# Fitting a nanobody to a hydrophobic patch with charged edges

How do you cover a hydrophobic patch that is ringed by charges? Leucines and aromatic rings favor close nonpolar packing, while neighboring lysines and glutamates need water or a polar partner. That is the problem posed by this site on a helix-turn-helix type 11 domain-containing protein from Marinilactibacillus.

Target sequence: MSSKKDREQKLLLFLSKKQSYMTSEELSSQLEISRKTVYRIIKDINEAFPKGDLILSEKGRVKILY

The binder is a 116-residue nanobody, numbered sequentially along the chain rather than by an antibody scheme.

Starting design: QVQLVESGGGLVQPRGSLRLSCAASGFTSDTYAMSWYRQAPGKEREMVSTIIISINRINYSDSVKGRFTISRDNAKNTVYLHMNSLKPEDTAVYYCNAALRGGSPWGQGTQVTVSS

In silico complex, binder last:
């Protein structure tokens, strides 16, 4: 099992189902990982984008910007 | 190492159409997204359209919605930008970008000029 790629895909899938923010707690629960790991995965995904802005973080909540 | 090559740019009249192609080589399963950006002289590079591959989500900038269509041929590792109803303000160098873990390589760009 490629845990890193699998976690990133699952995170993106969960976020893609919402037009609004999800909490990091919801993602932590759904992915069965710590909130710290949720934010690290988000950081790694964003670093792949030229402006670092695929996933917005605000007040403990996150969503896909575009 | 991923390399991107754009093609299909050229000179076109207003209300004309062009199809841009971005051929990717060295492609890996680590690609999050493929995008088209553009840069007009004296302006910052701006996103035009993006496909987020793992979730097949497509987005367009407001300036091109309804006129441009992004598509992908997975078998050929190629992304297209179908541009219709072109306007002088679409004049720019168009760049392909791949959002990869560890980097976001760019192509060299292809010039699109809509005559004035």
């Amino acid at each position: 099992m490629s845990s890193k790629k699998d976690r990133e895909q699952k995170l993106l899938l969960f976020l893609s189902k919402k037009q609004s923010y999800m909490t990091s707690e919801e993602l932590s629960s759904q992915l069965e990982i710590s909130r710290k790991t949720v934010y690290r995965i988000i950081k790694d995904i964003n670093e792949a984008f030229p402006k670092g802005d695929l996933i917005l973080s605000e007040k403990g909540r996150v969503k896909i910007l575009y | 190492q991923v390399q991107l090559v754009e093609s299909g740019g050229g000179l076109v009249q207003p209300r004309g159409s062009l199809r841009l192609s971005c051929a990717a080589s060295g492609f890996t399963s680590d690609t999050y997204a493929m995008s088209w950006y553009r840069q007009a002289p004296g302006k910052e590079r701006e996103m035009v359209s993006t496909i987020i591959i793992s979730i097949n989500r497509i987005n367009y900038s407001d300036s091109v919605k309804g006129r441009f269509t992004i598509s992908r041929d997975n078998a050929k590792n190629t992304v297209y930008l179908h541009m219709n109803s072109l306007k002088p303000e679409d004049t720019a160098v168009y760049y392909c970008n791949a959002a990869l873990r560890g980097g976001s390589p760019w192509g060299q760009g292809t010039q699109v000029t809509v005559s004035s």

Every structure and binding change here comes from a prediction, and none is measured.

In the starting model, the nanobody's CDR1 loop meets target Lys5, Glu8 and the patch around Phe49. CDR2 reaches target Leu12, Leu13 and Tyr66, while CDR3 and nearby framework residues gather around target Ala48, Phe49 and Pro50. Each mutant is built on the running best and compared with it.

## T50V

Predicted binding is essentially unchanged with T50V. Binder Thr50, in CDR2, packs against target Tyr66, and valine does the same. The side chains have nearly the same shape, with a methyl replacing a hydroxyl, so this contact seems to depend little on polarity. The starting design remains the running best.

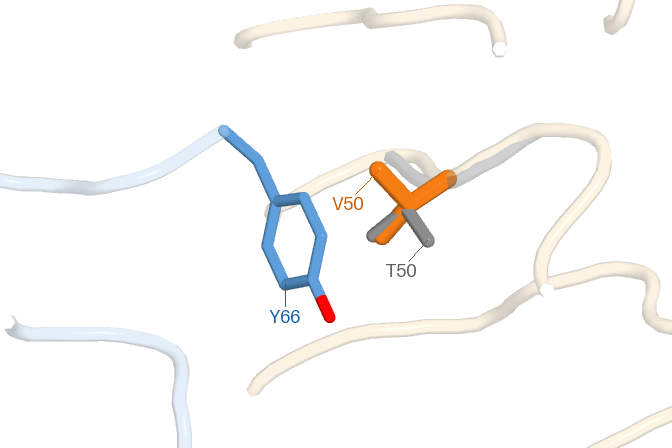
T50V beside target Tyr66, with the old side chain in gray, the new one in orange and target residues in blue. These views use one predicted model apiece and draw its polar contacts as dashes; only those that persist from model to model count as bonds in the text.

## A33P + S104I

A33P + S104I is predicted to weaken binding sharply, and the model cannot place the nanobody with confidence. Binder Ala33 in CDR1 normally rests on target Phe49, and Ser104 in CDR3 on target Pro50. Proline restricts the backbone and isoleucine adds branched bulk, so either could disturb the fit over this target loop. Neither is kept.

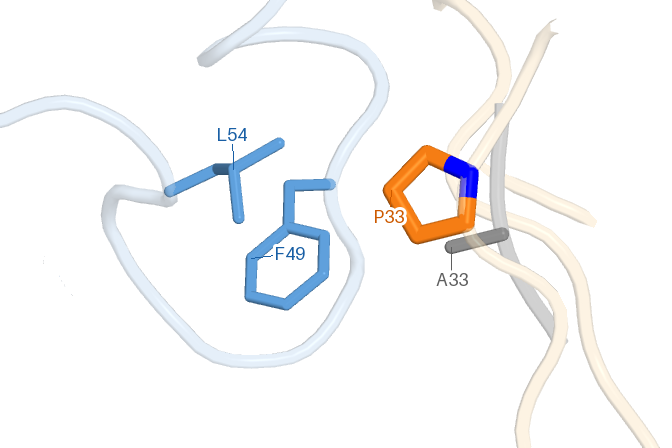
A33P, with target Phe49 and Leu54.

## S104G

S104G is predicted to boost binding. The binder gives up Ser104's packing on target Pro50, and the glycine only grazes target Ala48. Next door, however, binder Gly103 gains a backbone-to-backbone hydrogen bond with target Glu47. Removing a side chain may let CDR3 settle more comfortably against the end of the target helix. This mutant becomes the running best.

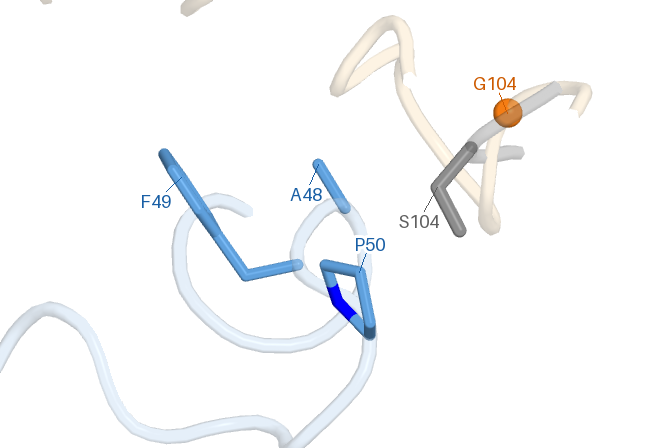
S104G, with target Ala48, Phe49 and Pro50.

## Y32H + N59L

With Y32H + N59L, predicted binding is much weaker. Binder Tyr32 in CDR1 suits this mixed surface well: it packs on target Glu8, Ile45, Ala48 and Phe49 and also hydrogen-bonds to Glu8. The mutant docks differently, with His32 against target Phe49 and Tyr66, while CDR2 position 59 leaves Tyr66 for target Gln9 and Leu12.

The smaller histidine may be unable to anchor the original pose, but the leucine could also drive the shift. Both are dropped.

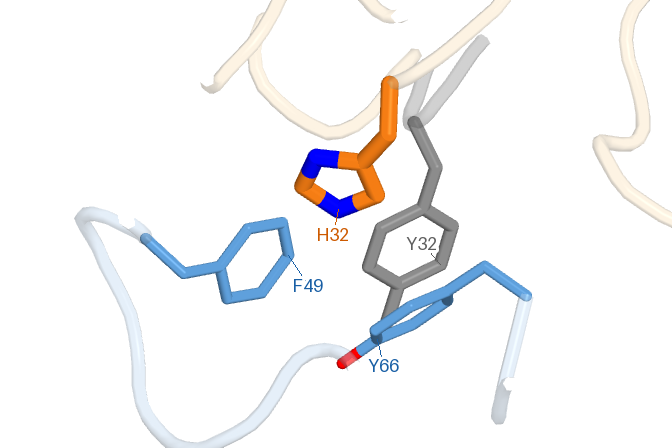
Y32H with target Phe49 and Tyr66, the old binder laid onto the new pose.

## I52L + A99Y

I52L + A99Y is expected to hurt badly, and no reliable docking emerges. In the running best, binder Ile52 in CDR2 touches target Leu54, and Ala99 in CDR3 fits against target Ala48 and Phe49. A tyrosine ring probably needs more room than that alanine occupies, though the altered branching at position 52 may contribute. The pair is discarded.

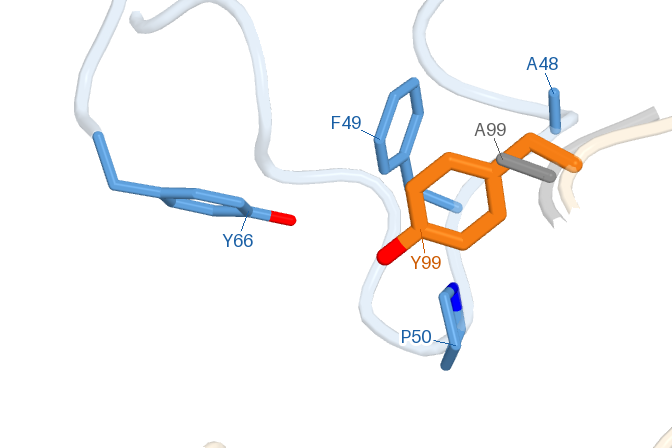
A99Y laid onto the earlier design's pose, with target Ala48, Phe49, Pro50 and Tyr66.

## S29D + M34I

S29D + M34I leaves predicted binding about where it was. Binder Ser29 in CDR1 only brushes target Lys5, whereas aspartate packs against it and forms a salt bridge and a backbone hydrogen bond. Binder position 34 makes no consistent target contact as either residue.

Meanwhile, binder Arg101 loses its packing on target Lys4, and Gly103 loses its bond to target Glu47. The gains and losses may cancel, or an exposed salt bridge may simply be worth little. The running best stands.

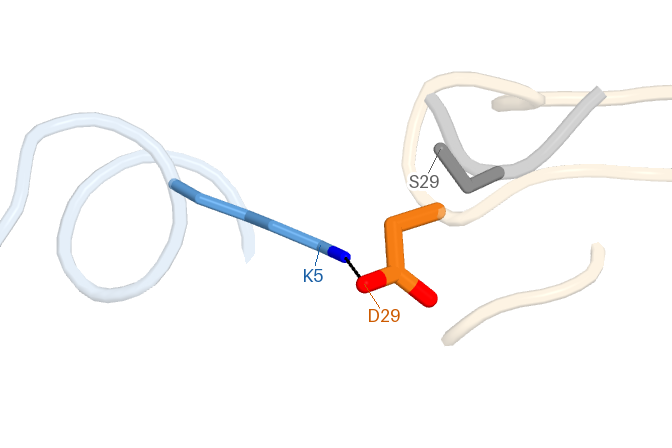
S29D beside target Lys5.

## D30N

D30N makes no appreciable difference to predicted binding. Binder Asp30 in CDR1 forms a salt bridge with target Lys5, while the neutral asparagine hardly reaches it. This suggests that pairing with Lys5 adds little, perhaps because water competes well for both charges. Asp30 stays.

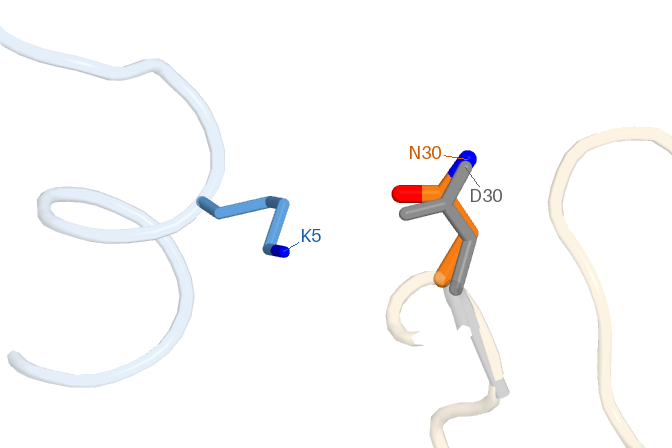
D30N beside target Lys5.

## G103S

The G103S mutant is predicted to bind far more weakly. Binder Gly103 in CDR3 hydrogen-bonds to target Glu47 through the backbone, but with serine the complex has no convincing arrangement. Serine has the same backbone bonding groups, so the likelier problem is crowding, or a loop shape that only glycine adopts easily. Gly103 is retained.

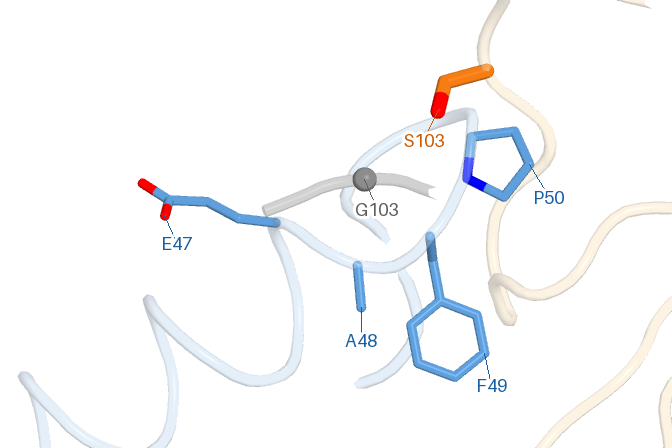
G103S laid onto the earlier design's pose, with target Glu47, Ala48, Phe49 and Pro50.

## I55N

I55N is predicted to diminish binding greatly. Binder Ile55 in CDR2 covers target Leu12 and Leu13, and asparagine trades that packing for a hydrogen bond to target Ser16. Binder Arg57 also gains packing on Ser16 and a bond to its backbone, while Gly103 loses its bond to target Glu47.

The new polar contacts apparently cannot replace nonpolar cover over the leucines. Ile55 stays.

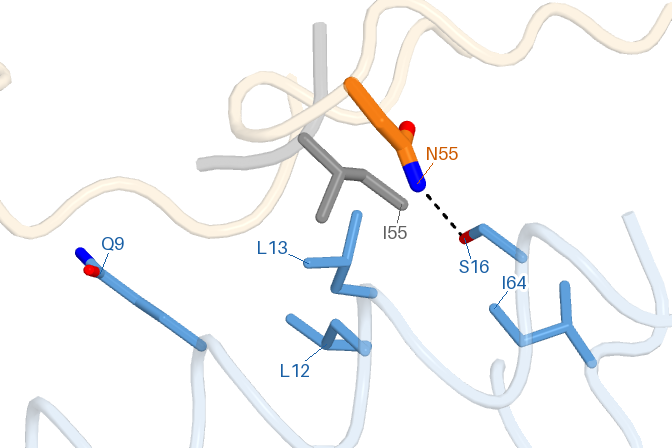
I55N, with target Gln9, Leu12, Leu13, Ser16 and Ile64.

## R57W + G103H

Predicted binding is far weaker for R57W + G103H, and the binder's position becomes uncertain. Binder Arg57 in CDR2 normally hydrogen-bonds to the backbone of target Tyr66, and Gly103 to that of target Glu47. Both replacements bring rigid rings. Since even serine is poorly tolerated at 103, histidine could explain the result alone, leaving tryptophan's effect unknown. Neither is carried forward.

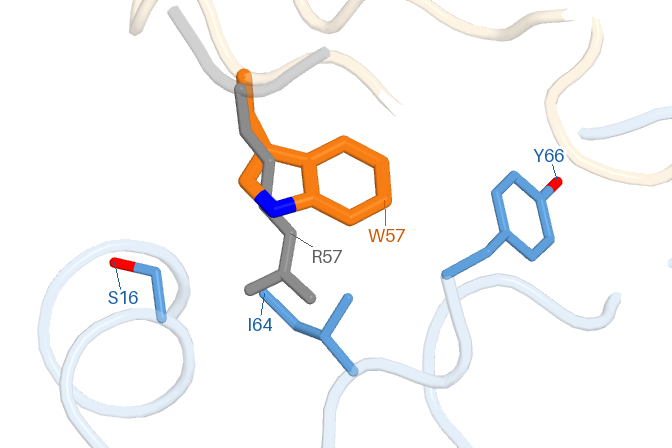
R57W laid onto the earlier design's pose, with target Ser16, Ile64 and Tyr66.

## A99P

A99P is predicted to weaken binding severely, leaving no trustworthy pose. Binder Ala99 lies against target Ala48 and Phe49. Proline is also nonpolar, but its ring adds bulk, removes the backbone NH and constrains CDR3. Together with the earlier tyrosine mutant, this suggests a spot that wants a small side chain on an ordinary backbone. Ala99 remains.

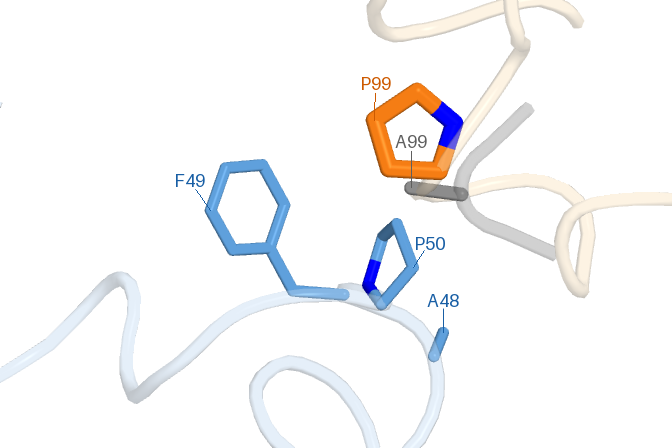
A99P, with target Ala48, Phe49 and Pro50.

## S54G + N59D

S54G + N59D is expected to hurt considerably, with the model unable to settle on a complex. In CDR2 of the running best, Ser54 makes a backbone hydrogen bond with target Gln9, and Asn59 packs on target Tyr66. Glycine may loosen the loop. Aspartate puts a negative charge beside the target chain's final residue and cannot donate a hydrogen bond as asparagine can. Their effects cannot be separated, and both are set aside.

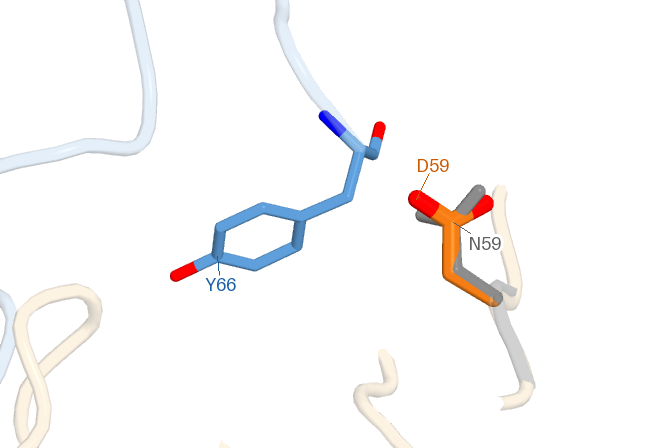
N59D laid onto the earlier design's pose, with target Tyr66.

## R57Q + L100M

R57Q + L100M is predicted to strengthen binding. Binder position 57 exchanges arginine's hydrogen bond to the backbone of target Tyr66 for glutamine's bond to target Ser16, and framework Tyr37 gains a hydrogen bond to Tyr66. In CDR3, Met100 only skims target Ala48, as leucine did.

A shorter, neutral side chain may suit the space near Ser16, though the methionine could share the credit. Binder Arg101's packing on target Lys4 and Gly103's bond to target Glu47 both disappear, so neither seems essential. The pair joins S104G in the running best.

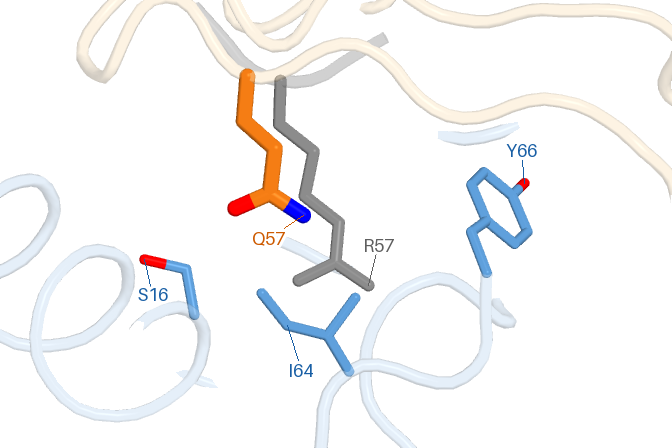
R57Q, with target Ser16, Ile64 and Tyr66.

## S54M

The S54M mutant is predicted to bind more tightly. Binder Ser54 packs only on target Gln9, while methionine extends across Glu8, Gln9 and Leu12 and preserves the backbone hydrogen bond to Gln9. Its flexible, nonpolar chain can lie against both the leucine and the carbon stems of the polar residues. That broader coverage plausibly outweighs the lost contact between binder Ile52 and target Leu54. S54M is added to the running best.

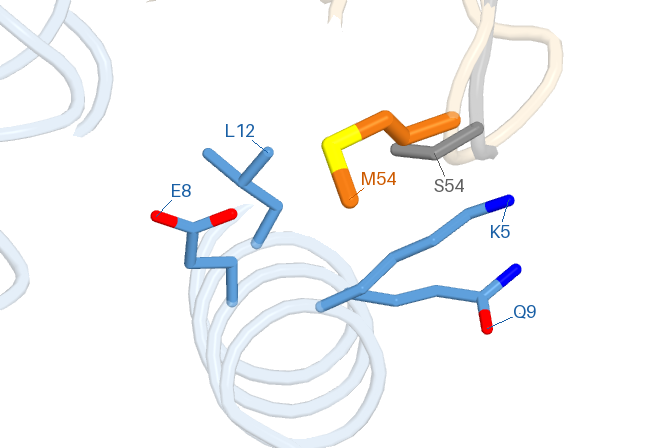
S54M, with target Lys5, Glu8, Gln9 and Leu12.

## S29L + Y32L

S29L + Y32L is predicted to diminish binding substantially. Binder Leu29 has no lasting target contact, where serine lightly touched target Lys5. Leu32 still packs on target Ile45 and Phe49, but lacks tyrosine's contacts with Ala48 and Glu8, including the hydrogen bond. Binder Tyr37 also loses its bond to target Tyr66, although Gly103 regains its bond to Glu47.

Losing the tyrosine's reach and hydroxyl is a plausible cause, but position 29 may matter too. Both mutations are left out.

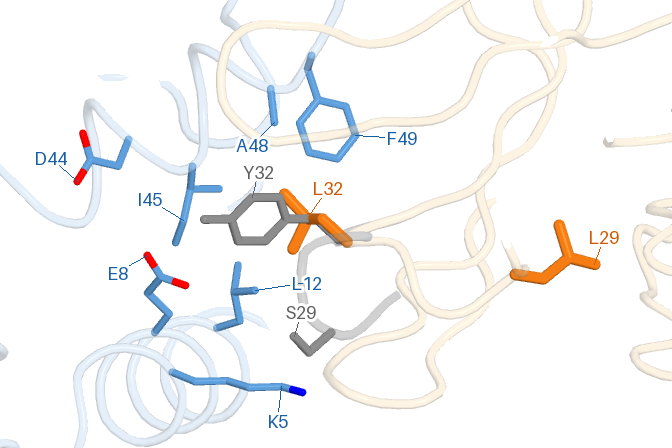
Y32L and S29L, with target Lys5, Glu8, Leu12, Asp44, Ile45, Ala48 and Phe49.

## S29M

With S29M, predicted binding is much weaker. Serine and methionine alike make only glancing contact with target Lys5, so the local contacts do not explain the drop. Farther away, binder Asn59 loses a hydrogen bond to the backbone of target Tyr66, hinting at a subtle shift.

Position 29 may prefer small polar residues, consistent with the tolerated aspartate. The result also cautions against blaming the previous mutant on Y32L alone. Ser29 stays.

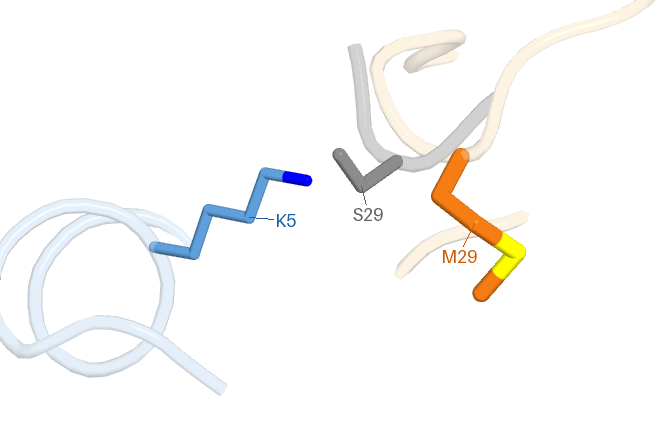
S29M beside target Lys5.

## S54M + R57Q + L100M + S104G

The best design overall carries these four mutations. It is predicted to bind much more tightly than the starting nanobody, and its interface is modelled with confidence.

Final design: QVQLVESGGGLVQPRGSLRLSCAASGFTSDTYAMSWYRQAPGKEREMVSTIIIMINQINYSDSVKGRFTISRDNAKNTVYLHMNSLKPEDTAVYYCNAAMRGGGPWGQGTQVTVSS

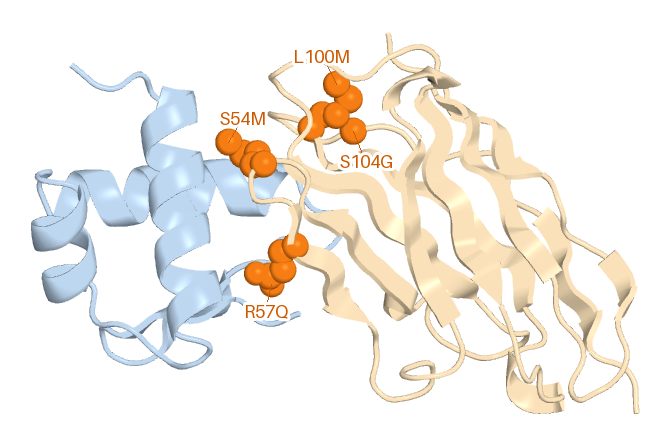
The whole final complex, with the target in pale blue, the binder in pale orange and the side chains that differ from the start as orange spheres.

## What this target wants from a binder

The predictions favor nonpolar cover along the target helix bearing Leu12 and Leu13, supplied by binder Met54 and Ile55. Around target Phe49, they favor keeping Tyr32, which combines ring packing with a hydrogen bond to Glu8, alongside small alanines at 33 and 99. The evidence for Tyr32 and Ala33 comes only from paired mutations.

Binder Tyr37, Asn97 and Trp106 pack around target Pro50. Target Tyr66 takes packing from binder Met47 and from threonine or valine at 50, plus hydrogen bonds from Tyr37 and Asn59. Neutral, polar Gln57, introduced together with Met100, reaches target Ser16. In CDR3, glycine is favored at both 103 and 104.

The predictions argue against a polar residue at binder position 55, proline and probably bulky rings at 99, a side chain at 103, and large nonpolar residues at 29. Salt bridges to target Lys5 appear to offer little. The favored binder covers the hydrophobic patches closely and keeps small residues where its loops approach the target.